On 2-dehydro-3-deoxyphosphooctonate aldolase, the nanobody discussed here covers a stretch of beta strands and the edge of a helix. That surface mixes greasy side chains with charged ones, especially lysines, and offers exposed backbone for hydrogen bonding. Every structure and binding outcome below is computed, and none has been measured.

The target: MKVNTQSVNFNADSKLIDFIQKRMDKLDMFYDKIIQSDVYLKVENTSDKENKIFEAKVSVPGDSFIVKKQCKTFEEGTDSAIASLERQIKKRKEKLRSKVR

The starting nanobody: QVQLQESGGGLVQAGGSLRLSCAVSGSLSSNYILGWYRQAPGKQREFVASIFSDGSTAYRDSVKGRFTISRDNAKNTVYLQMNSLKPEDTAVYYCNALVFYSDPDGTGSEYWGQGTQVTVSS

This is the structural model for those sequences.
């Protein structure tokens, strides 16, 4: 899917952008109706090692899946966010099945 | 529950300015992103600008330097100041809120306003 990544208060290098794109593309295997994703990367103003913020919105017809993760690295944040998004997608699929039945 | 209501859209000549407002009602957590999206006929809805709960901002590259997002916390209102408007800025502009919860999965909810039309004539 199309992934729009914004680095809010820093410059993300192309390797990080490509990493995020490739990981987000795996969600297409879980749900084939994804329209696009918006990703926001921030570095929090703190001395804590866990200061990398990954926020995302995954848009589907009539709905969206929202996640925020704060980790030591953006790569860890990306993978943690994808695990959450997969759980949210599965939960939405189960809710839709119960309404039909 | 969060409710968003846009105002300030209209018709303006190229090179002109408009200020959009979005009244925010309901409960925001301390963790949110407020922003603006737009959709032109036959196109996908696209990101324009966001303001984060810590006051930081993000912009679509094509609007940087022309558009400014801001928030008045006392009025619970988000603004989009649009300067140097171009015909390609013509779209329905939507106010948007992402609200994040303190759950272990880091989940959240998305809210939309009804949209306000911006038309930029050449």
């Amino acid at each position: 899917m199309k992934v729009n990544t914004q680095s809010v208060n820093f410059n993300a290098d192309s390797k990080l952008i490509d990493f995020i794109q490739k990981r987000m593309d795996k969600l297409d295997m879980f749900y084939d109706k994804i329209i696009q994703s918006d990703v926001y990367l921030k570095v929090e103003n703190t001395s804590d090692k866990e200061n990398k913020i990954f926020e995302a919105k995954v848009s589907v017809p009539g709905d969206s899946f929202i996640v925020k993760k704060q980790c030591k690295t953006f790569e860890e944040g990306t993978d943690s966010a994808i695990a959450s998004l997969e759980r949210q997608i599965k939960k939405r699929k189960e809710k839709l099945r119960s309404k039909v039945r | 529950q969060v409710q968003l209501q846009e105002s300030g859209g209209g018709l303006v000549q190229a090179g002109g300015s408009l200020r959009l407002s979005c009244a925010v009602s309901g409960s925001l957590s301390s963790n949110y992103i407020l922003g603006w999206y737009r959709q032109a006929p036959g196109k996908q809805r696209e990101f324009v600008a966001s303001i984060f709960s810590d006051g930081s901002t993000a912009y679509r590259d094509s609007v940087k330097g022309r558009f400014t997002i801001s928030r008045d916390n006392a009025k619970n209102t988000v603004y989009l100041q649009m300067n140097s408007l171009k015909p390609e800025d013509t779209a329905v502009y939507y106010c948007n809120a992402l609200v994040f919860y303190s759950d272990p999965d880091g989940t959240g909810s998305e809210y939309w306003g009804q949209g306000t039309q911006v038309t930029v004539s050449s």

Residues are numbered sequentially along each chain, without an antibody numbering scheme. Each round edits the nanobody and compares the result with the parent sequence, meaning the best design up to that point.

## Round 1: Tyr59 and Pro104

Q: Is it worth putting arginine in place of Tyr59, which grazes target Gln6 from CDR2, and leucine in place of Pro104, whose CDR3 backbone hydrogen-bonds to target Lys69?

A: Probably not; binding is predicted to fall sharply. Both contacts survive, so they don't explain the drop. Losing proline's rigidity may loosen the loop, or arginine may suit this lysine-rich target poorly.

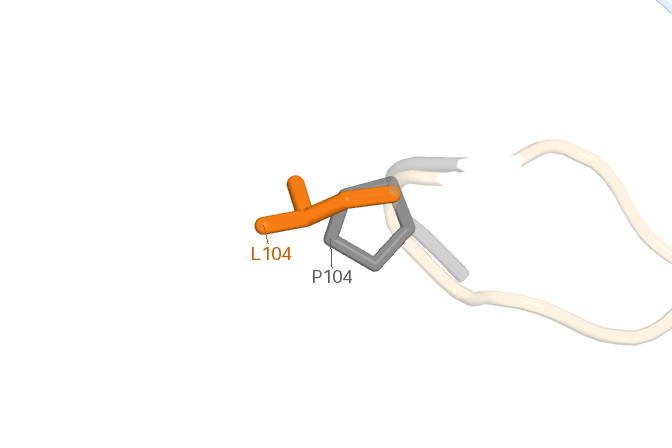
Leucine in place of Pro104, with the old side chain gray and the new one orange; target residues, blue in these close-ups, are too distant to appear. Only one of the repeated predictions is pictured each time, with dashes for its possible hydrogen bonds; only those that persist from model to model count as bonds in the text.

## Round 2: Asp105 and Gly108

Q: In CDR3, Asp105 forms a salt bridge with target Arg87 and backbone hydrogen bonds to Lys69 and Ser84, while Gly108 pairs with the backbone of target Ile66. Does glycine in place of Asp105, with isoleucine in place of Gly108, give a firmer hold?

A: No, the predicted hold is far weaker, and the variant cannot be placed reliably. Glycine cannot form the salt bridge, and isoleucine may crowd the backbone pairing.

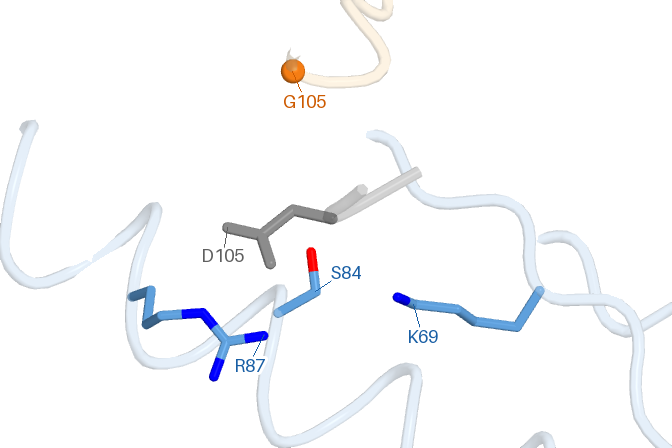
Glycine in place of Asp105, overlaid on the parent's pose near target Lys69, Ser84 and Arg87.

## Round 3: Thr107 and Gly108

Q: Assume glutamine in place of Thr107, which rests against Gln88 on the target's helix, and alanine in place of Gly108, the backbone partner of target Ile66. Is binding predicted to drop?

A: Yes, steeply, and no dependable pose emerges. Even a methyl group might disturb a bend that relies on glycine, though the longer glutamine could equally be responsible.

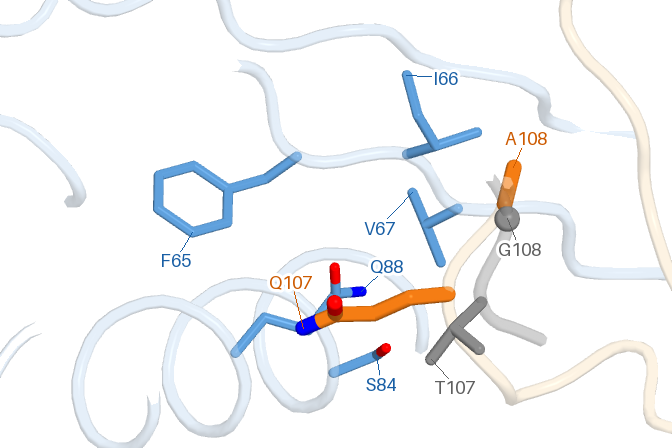
Glutamine at 107 and alanine at 108, overlaid on the parent's pose near target Ile66, Val67 and Gln88.

## Round 4: Phe52 and Asp105

Q: Take leucine in place of Phe52, which lies against target Val8, Tyr40 and Lys42, and proline in place of Asp105, the partner of target Arg87. Is that affinity-enhancing, affinity-reducing or neutral?

A: Strongly affinity-reducing, the prediction says, with the pose left uncertain. Leucine lacks the ring's broad face, while proline removes both a negative charge and a backbone hydrogen-bond donor.

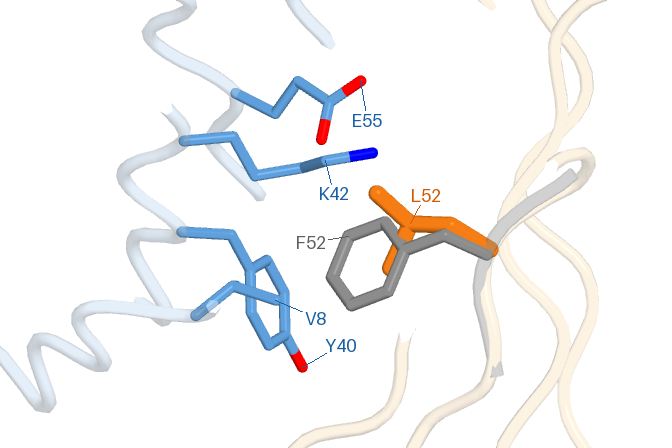
Leucine in place of Phe52, overlaid on the parent's pose near target Val8, Tyr40 and Lys42.

## Round 5: Asp105 and Thr107

Q: Asp105 and Thr107 meet the target's helix at Arg87 and Gln88, respectively. Is binding lost with asparagine in place of each?

A: Yes, a large decline is predicted, and the binder's position becomes unclear. Asparagine keeps aspartate's shape without its charge and lacks threonine's methyl group, so both helix contacts may suffer.

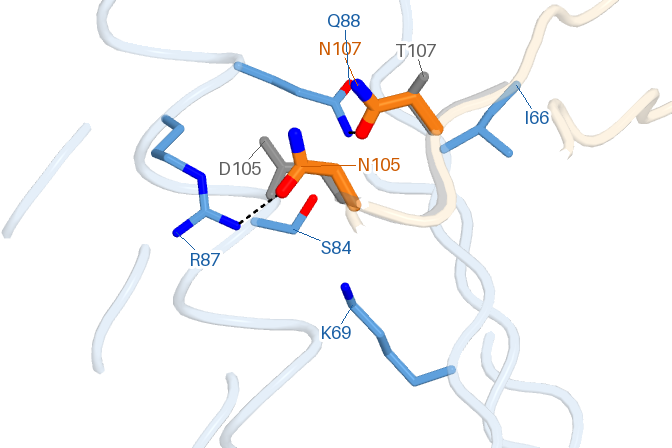
Asparagines at 105 and 107, with target Lys69, Ser84, Arg87 and Gln88.

## Round 6: Phe100 and Gly108

Q: Phe100 in CDR3 nestles against target Glu55, Ile66, Val67 and Lys68, and Gly108 bonds to that same Ile66. Is asparagine in place of Phe100, plus isoleucine in place of Gly108, worthwhile?

A: Probably not; expected binding is much poorer, with no trustworthy pose. A small polar amide probably cannot cover the carbon-rich surface under the ring, and isoleucine may again obstruct the loop.

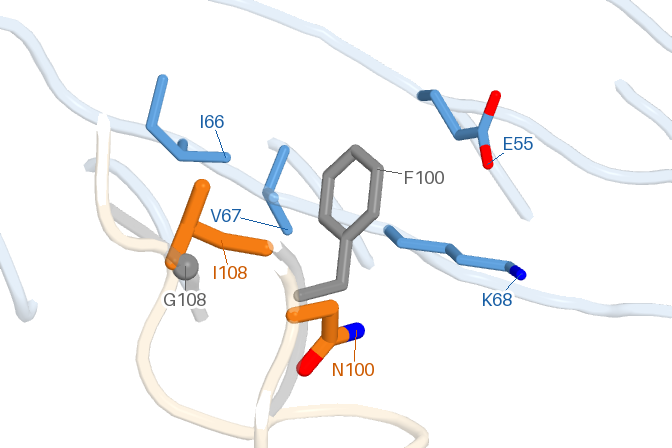
Asparagine at 100 and isoleucine at 108, overlaid on the parent's pose near target Glu55, Ile66, Val67 and Lys68.

## Round 7: Another pairing at 100 and 108

Q: Both positions contact the target strand carrying Ile66. Is the target bound more firmly with asparagine in place of Phe100 and aspartate in place of Gly108?

A: No, far less firmly in the model, which again settles on no clear arrangement. Charged and greasy choices at 108 fare similarly, but the shared loss of Phe100 could account for both results.

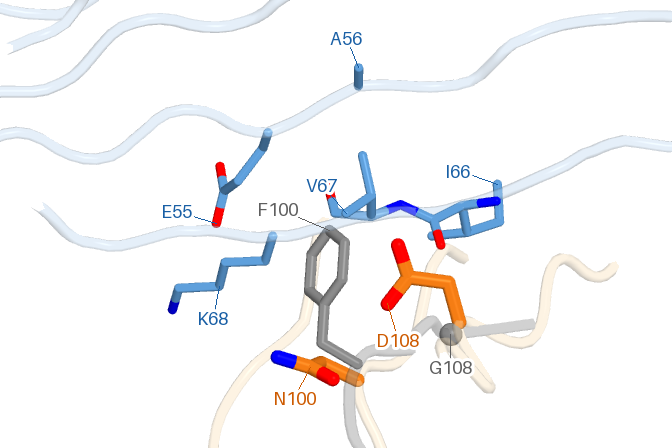
Asparagine at 100 and aspartate at 108, overlaid on the parent's pose near target Glu55, Ile66, Val67 and Lys68.

## Round 8: Ser56 and Asp105

Q: Suppose we put phenylalanine in place of Ser56, which brushes target Val8 and Lys42 from CDR2, and asparagine in place of Asp105, which pairs with target Arg87. Does predicted binding drop?

A: Yes, considerably. Phe56 only skims target Val8 and Asn9. Asn105 keeps the backbone bonds, but its link to Arg87 becomes an ordinary hydrogen bond. Elsewhere, binder Ile33 loses target Glu55, and binder Tyr37 and Leu98 lose their bond and packing with target Lys57. The missing charge may matter, as may a wider shift across the interface.

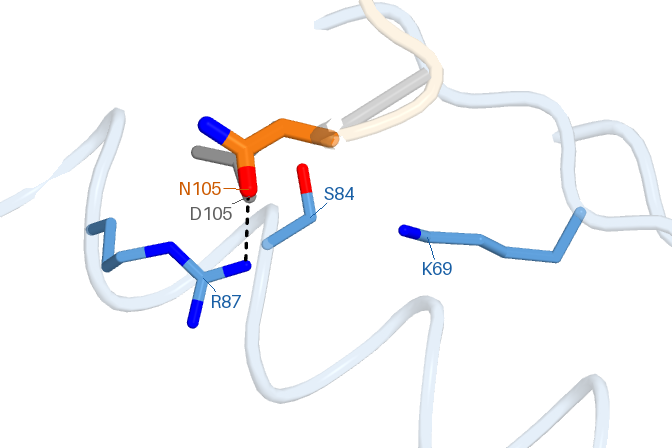
Asparagine in place of Asp105, with target Lys69, Ser84 and Arg87.

## Round 9: Ala58 and Gly108

Q: Ala58 in CDR2 lightly contacts target Gln6 and Val8, and Gly108 bonds to target Ile66. How would you classify asparagine in place of Ala58 with valine in place of Gly108?

A: As markedly affinity-reducing in the computation, which yields no reliable pose. Valine fits the suspicion that 108 tolerates side chains poorly, although asparagine's share is unknown.

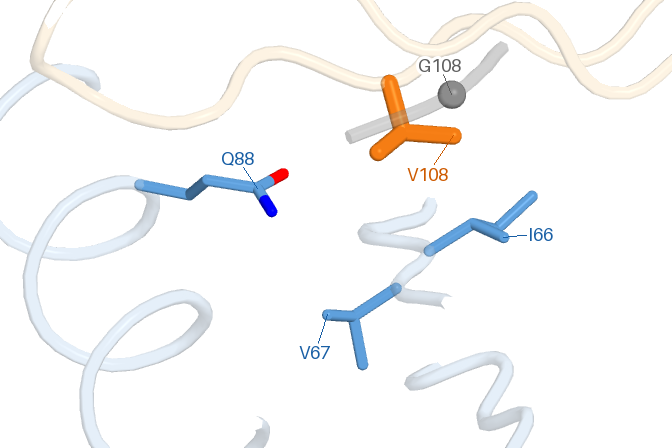
Valine in place of Gly108, with target Ile66, Val67 and Gln88.

## Round 10: Phe100 and Thr107

Q: Is binding lost with methionine in place of Phe100, which covers target Ile66 and its neighbors, and isoleucine in place of Thr107, which leans on target Gln88?

A: Yes, predicted binding falls a long way, and the docking is doubtful. Both newcomers are hydrophobic, which suggests that greasiness alone is insufficient. The flat ring or threonine's small polar shape may matter.

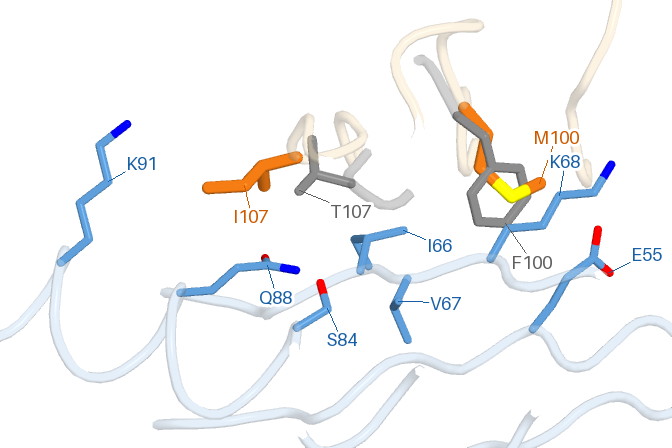
Methionine at 100 and isoleucine at 107, overlaid on the parent's pose near target Ile66, Lys68 and Gln88.

## Round 11: Phe52 and Phe100

Q: What about tyrosine in place of Phe52, beside target Val8, Tyr40 and Lys42, and leucine in place of Phe100, over target Glu55 and Ile66 through Lys68? Worth it?

A: Probably not; a big loss is predicted, without a convincing pose. These edits look conservative, but tyrosine's hydroxyl needs room and a partner, and leucine may leave the ring's site underfilled.

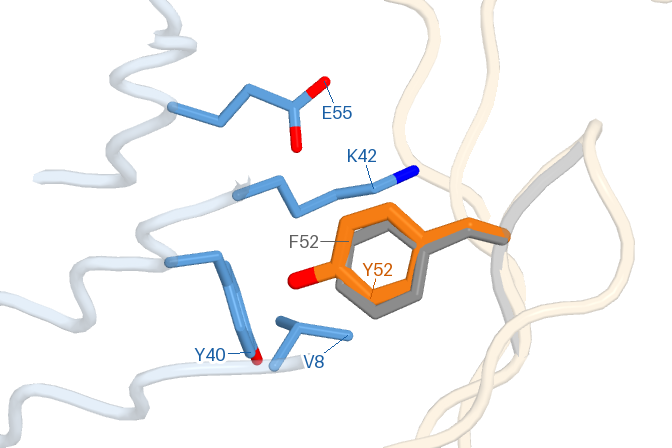
Tyrosine in place of Phe52, overlaid on the parent's pose near target Val8, Tyr40 and Lys42.

## Round 12: Ser50 and Phe52

Q: In CDR2, Ser50 just reaches target Tyr40, while Phe52 sits against Val8, Tyr40 and Lys42. Does alanine in place of Ser50, with valine in place of Phe52, tighten binding?

A: No, modelled binding is weaker. Ala50 keeps the faint contact, but Val52 loses Tyr40 and only grazes Val8 and Lys42. The lost ring packing is the likelier cause.

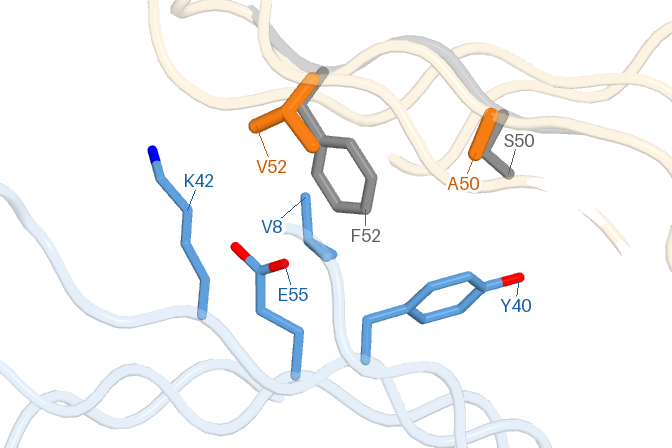
Alanine at 50 and valine at 52, with target Val8, Tyr40, Lys42 and Glu55.

## Round 13: Thr57 and Ser109

Q: Assume isoleucine in place of Thr57, which skims target Val8 from CDR2, and lysine in place of Ser109, which skims target Ile66 from CDR3. Is binding predicted to drop?

A: No, it's predicted to rise, and both edits join the parent sequence. The new residues make the same light contacts, leaving the gain unexplained. Isoleucine's preference for strand conformations might help, but neither edit is tested alone.

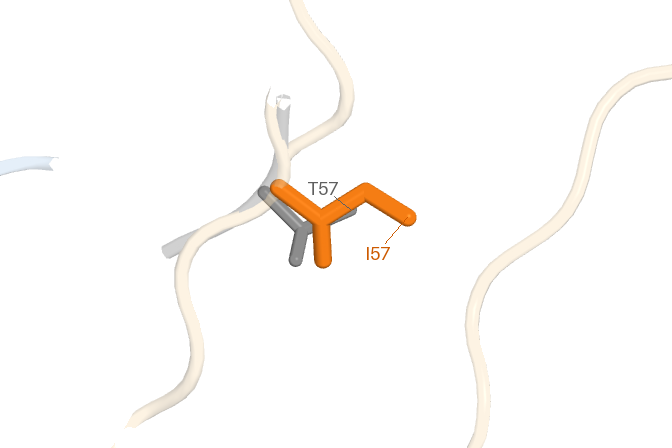
Isoleucine in place of Thr57, with no target residue near enough to draw.

## Round 14: Asp105 and Glu110

Q: Asp105 pairs with target Arg87. Glu110, also in CDR3, forms a salt bridge with target Lys57, lies against Ile66 and hydrogen-bonds to Ser64. Does glycine in place of Asp105, with lysine in place of Glu110, enhance affinity, reduce it or leave it alone?

A: It greatly reduces predicted affinity, and the pose becomes unreliable. Neither salt bridge can form, and Lys110 would probably repel target Lys57.

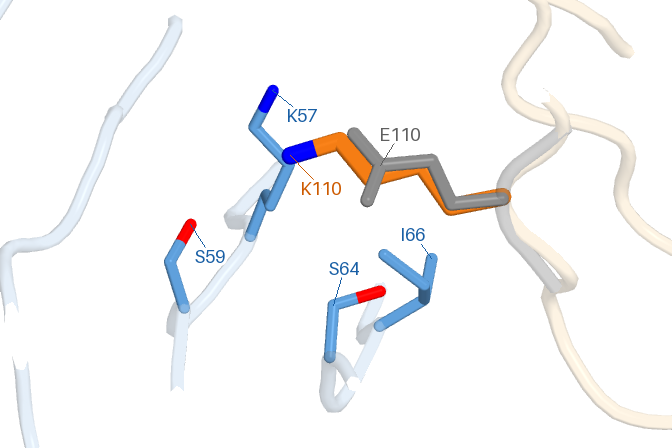
Lysine in place of Glu110, overlaid on the parent's pose near target Lys57, Ser64 and Ile66.

## Round 15: Ser56 and Tyr101

Q: Is binding lost with glycine in place of Ser56, on the fringe of target Val8 and Lys42, and aspartate in place of Tyr101, a CDR3 residue with no lasting target contact?

A: Yes, it's expected to decline. Gly56 retains only a glancing contact with Val8, and Asp101 makes no consistent contact. So small a change says little about the cause; either edit might alter its loop's shape.

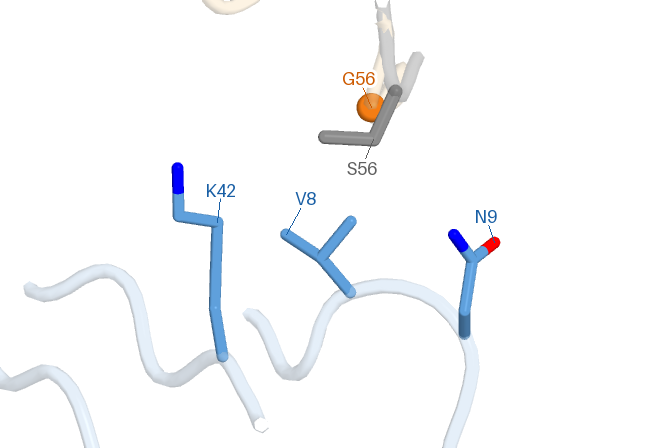
Glycine in place of Ser56, with target Val8, Asn9 and Lys42.

## Round 16: Phe100 and Gly106

Q: Consider valine in place of Phe100, which covers target Ile66 through Lys68, and aspartate in place of Gly106, which pairs backbone to backbone with that Lys68. Is it worth doing?

A: Probably not; computed binding drops heavily, and no pose is credible. Valine is probably too short to replace the ring, and aspartate may strain the loop despite the attractive lysine nearby.

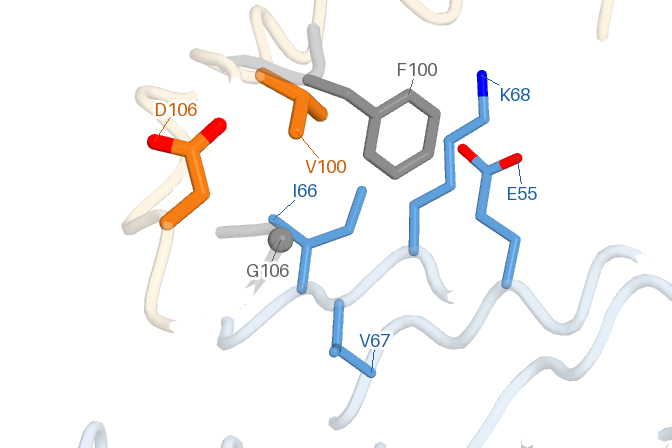
Valine at 100 and aspartate at 106, overlaid on the parent's pose near target Glu55, Ile66, Val67 and Lys68.

## Round 17: Ile33 and Ala58

Q: Ile33 in CDR1 rests against target Tyr40 and Glu55, while Ala58 now only brushes target Val8. Does methionine in place of Ile33, with leucine in place of Ala58, give a firmer hold?

A: Yes, a firmer hold is predicted, and both edits are kept. Leu58 reaches across target Gln6, Val8 and Tyr40, while Met33 keeps Tyr40 but gives up Glu55. In the binder's framework, Tyr37 loses its hydrogen bond to Tyr40, and Phe47 its packing against Gln6. Leucine's coverage of this partly greasy patch plausibly outweighs those losses, though methionine may contribute.

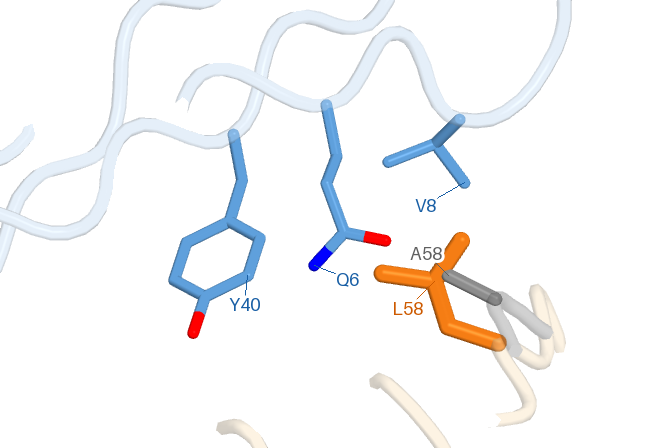
Leucine in place of Ala58, with target Gln6, Val8 and Tyr40.

## What this target wants

The best design overall comes from round 17 and carries Met33, Ile57, Leu58 and Lys109. It is predicted to bind better than the start, with a confidently modelled interface.

Its sequence: QVQLQESGGGLVQAGGSLRLSCAVSGSLSSNYMLGWYRQAPGKQREFVASIFSDGSILYRDSVKGRFTISRDNAKNTVYLQMNSLKPEDTAVYYCNALVFYSDPDGTGKEYWGQGTQVTVSS

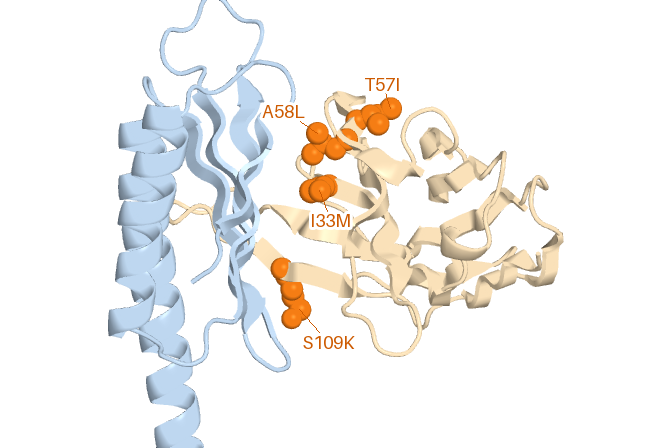
The final complex, with the target pale blue, the binder pale orange and side chains that differ from the start as orange spheres.

Because edits always come in pairs, preferences at single positions remain inferences. The predictions favor hydrophobic cover around target Val8 and Tyr40, supplied by binder Phe52 and Leu58, with Met33 also against Tyr40. They favor the ring of Phe100 over target Ile66 through Lys68, glycines at 106 and 108 for backbone pairing with that strand, Pro104 bonding to target Lys69, and compact Thr107 against target Gln88.

They also favor acids facing the target's basic residues: Asp105 for Arg87 and Glu110 for Lys57. Binder Asp54 pairs similarly with target Lys42, though it is never varied, and neither are the supporting Asn31, Tyr37 and Leu98.

The edits to avoid, on this evidence, replace either phenylalanine, add side chains at the paired glycines, or remove the CDR3 salt bridges. The predicted gains come from leaving those residues intact and editing around them, especially where a small side chain can grow toward an uncovered hydrophobic surface.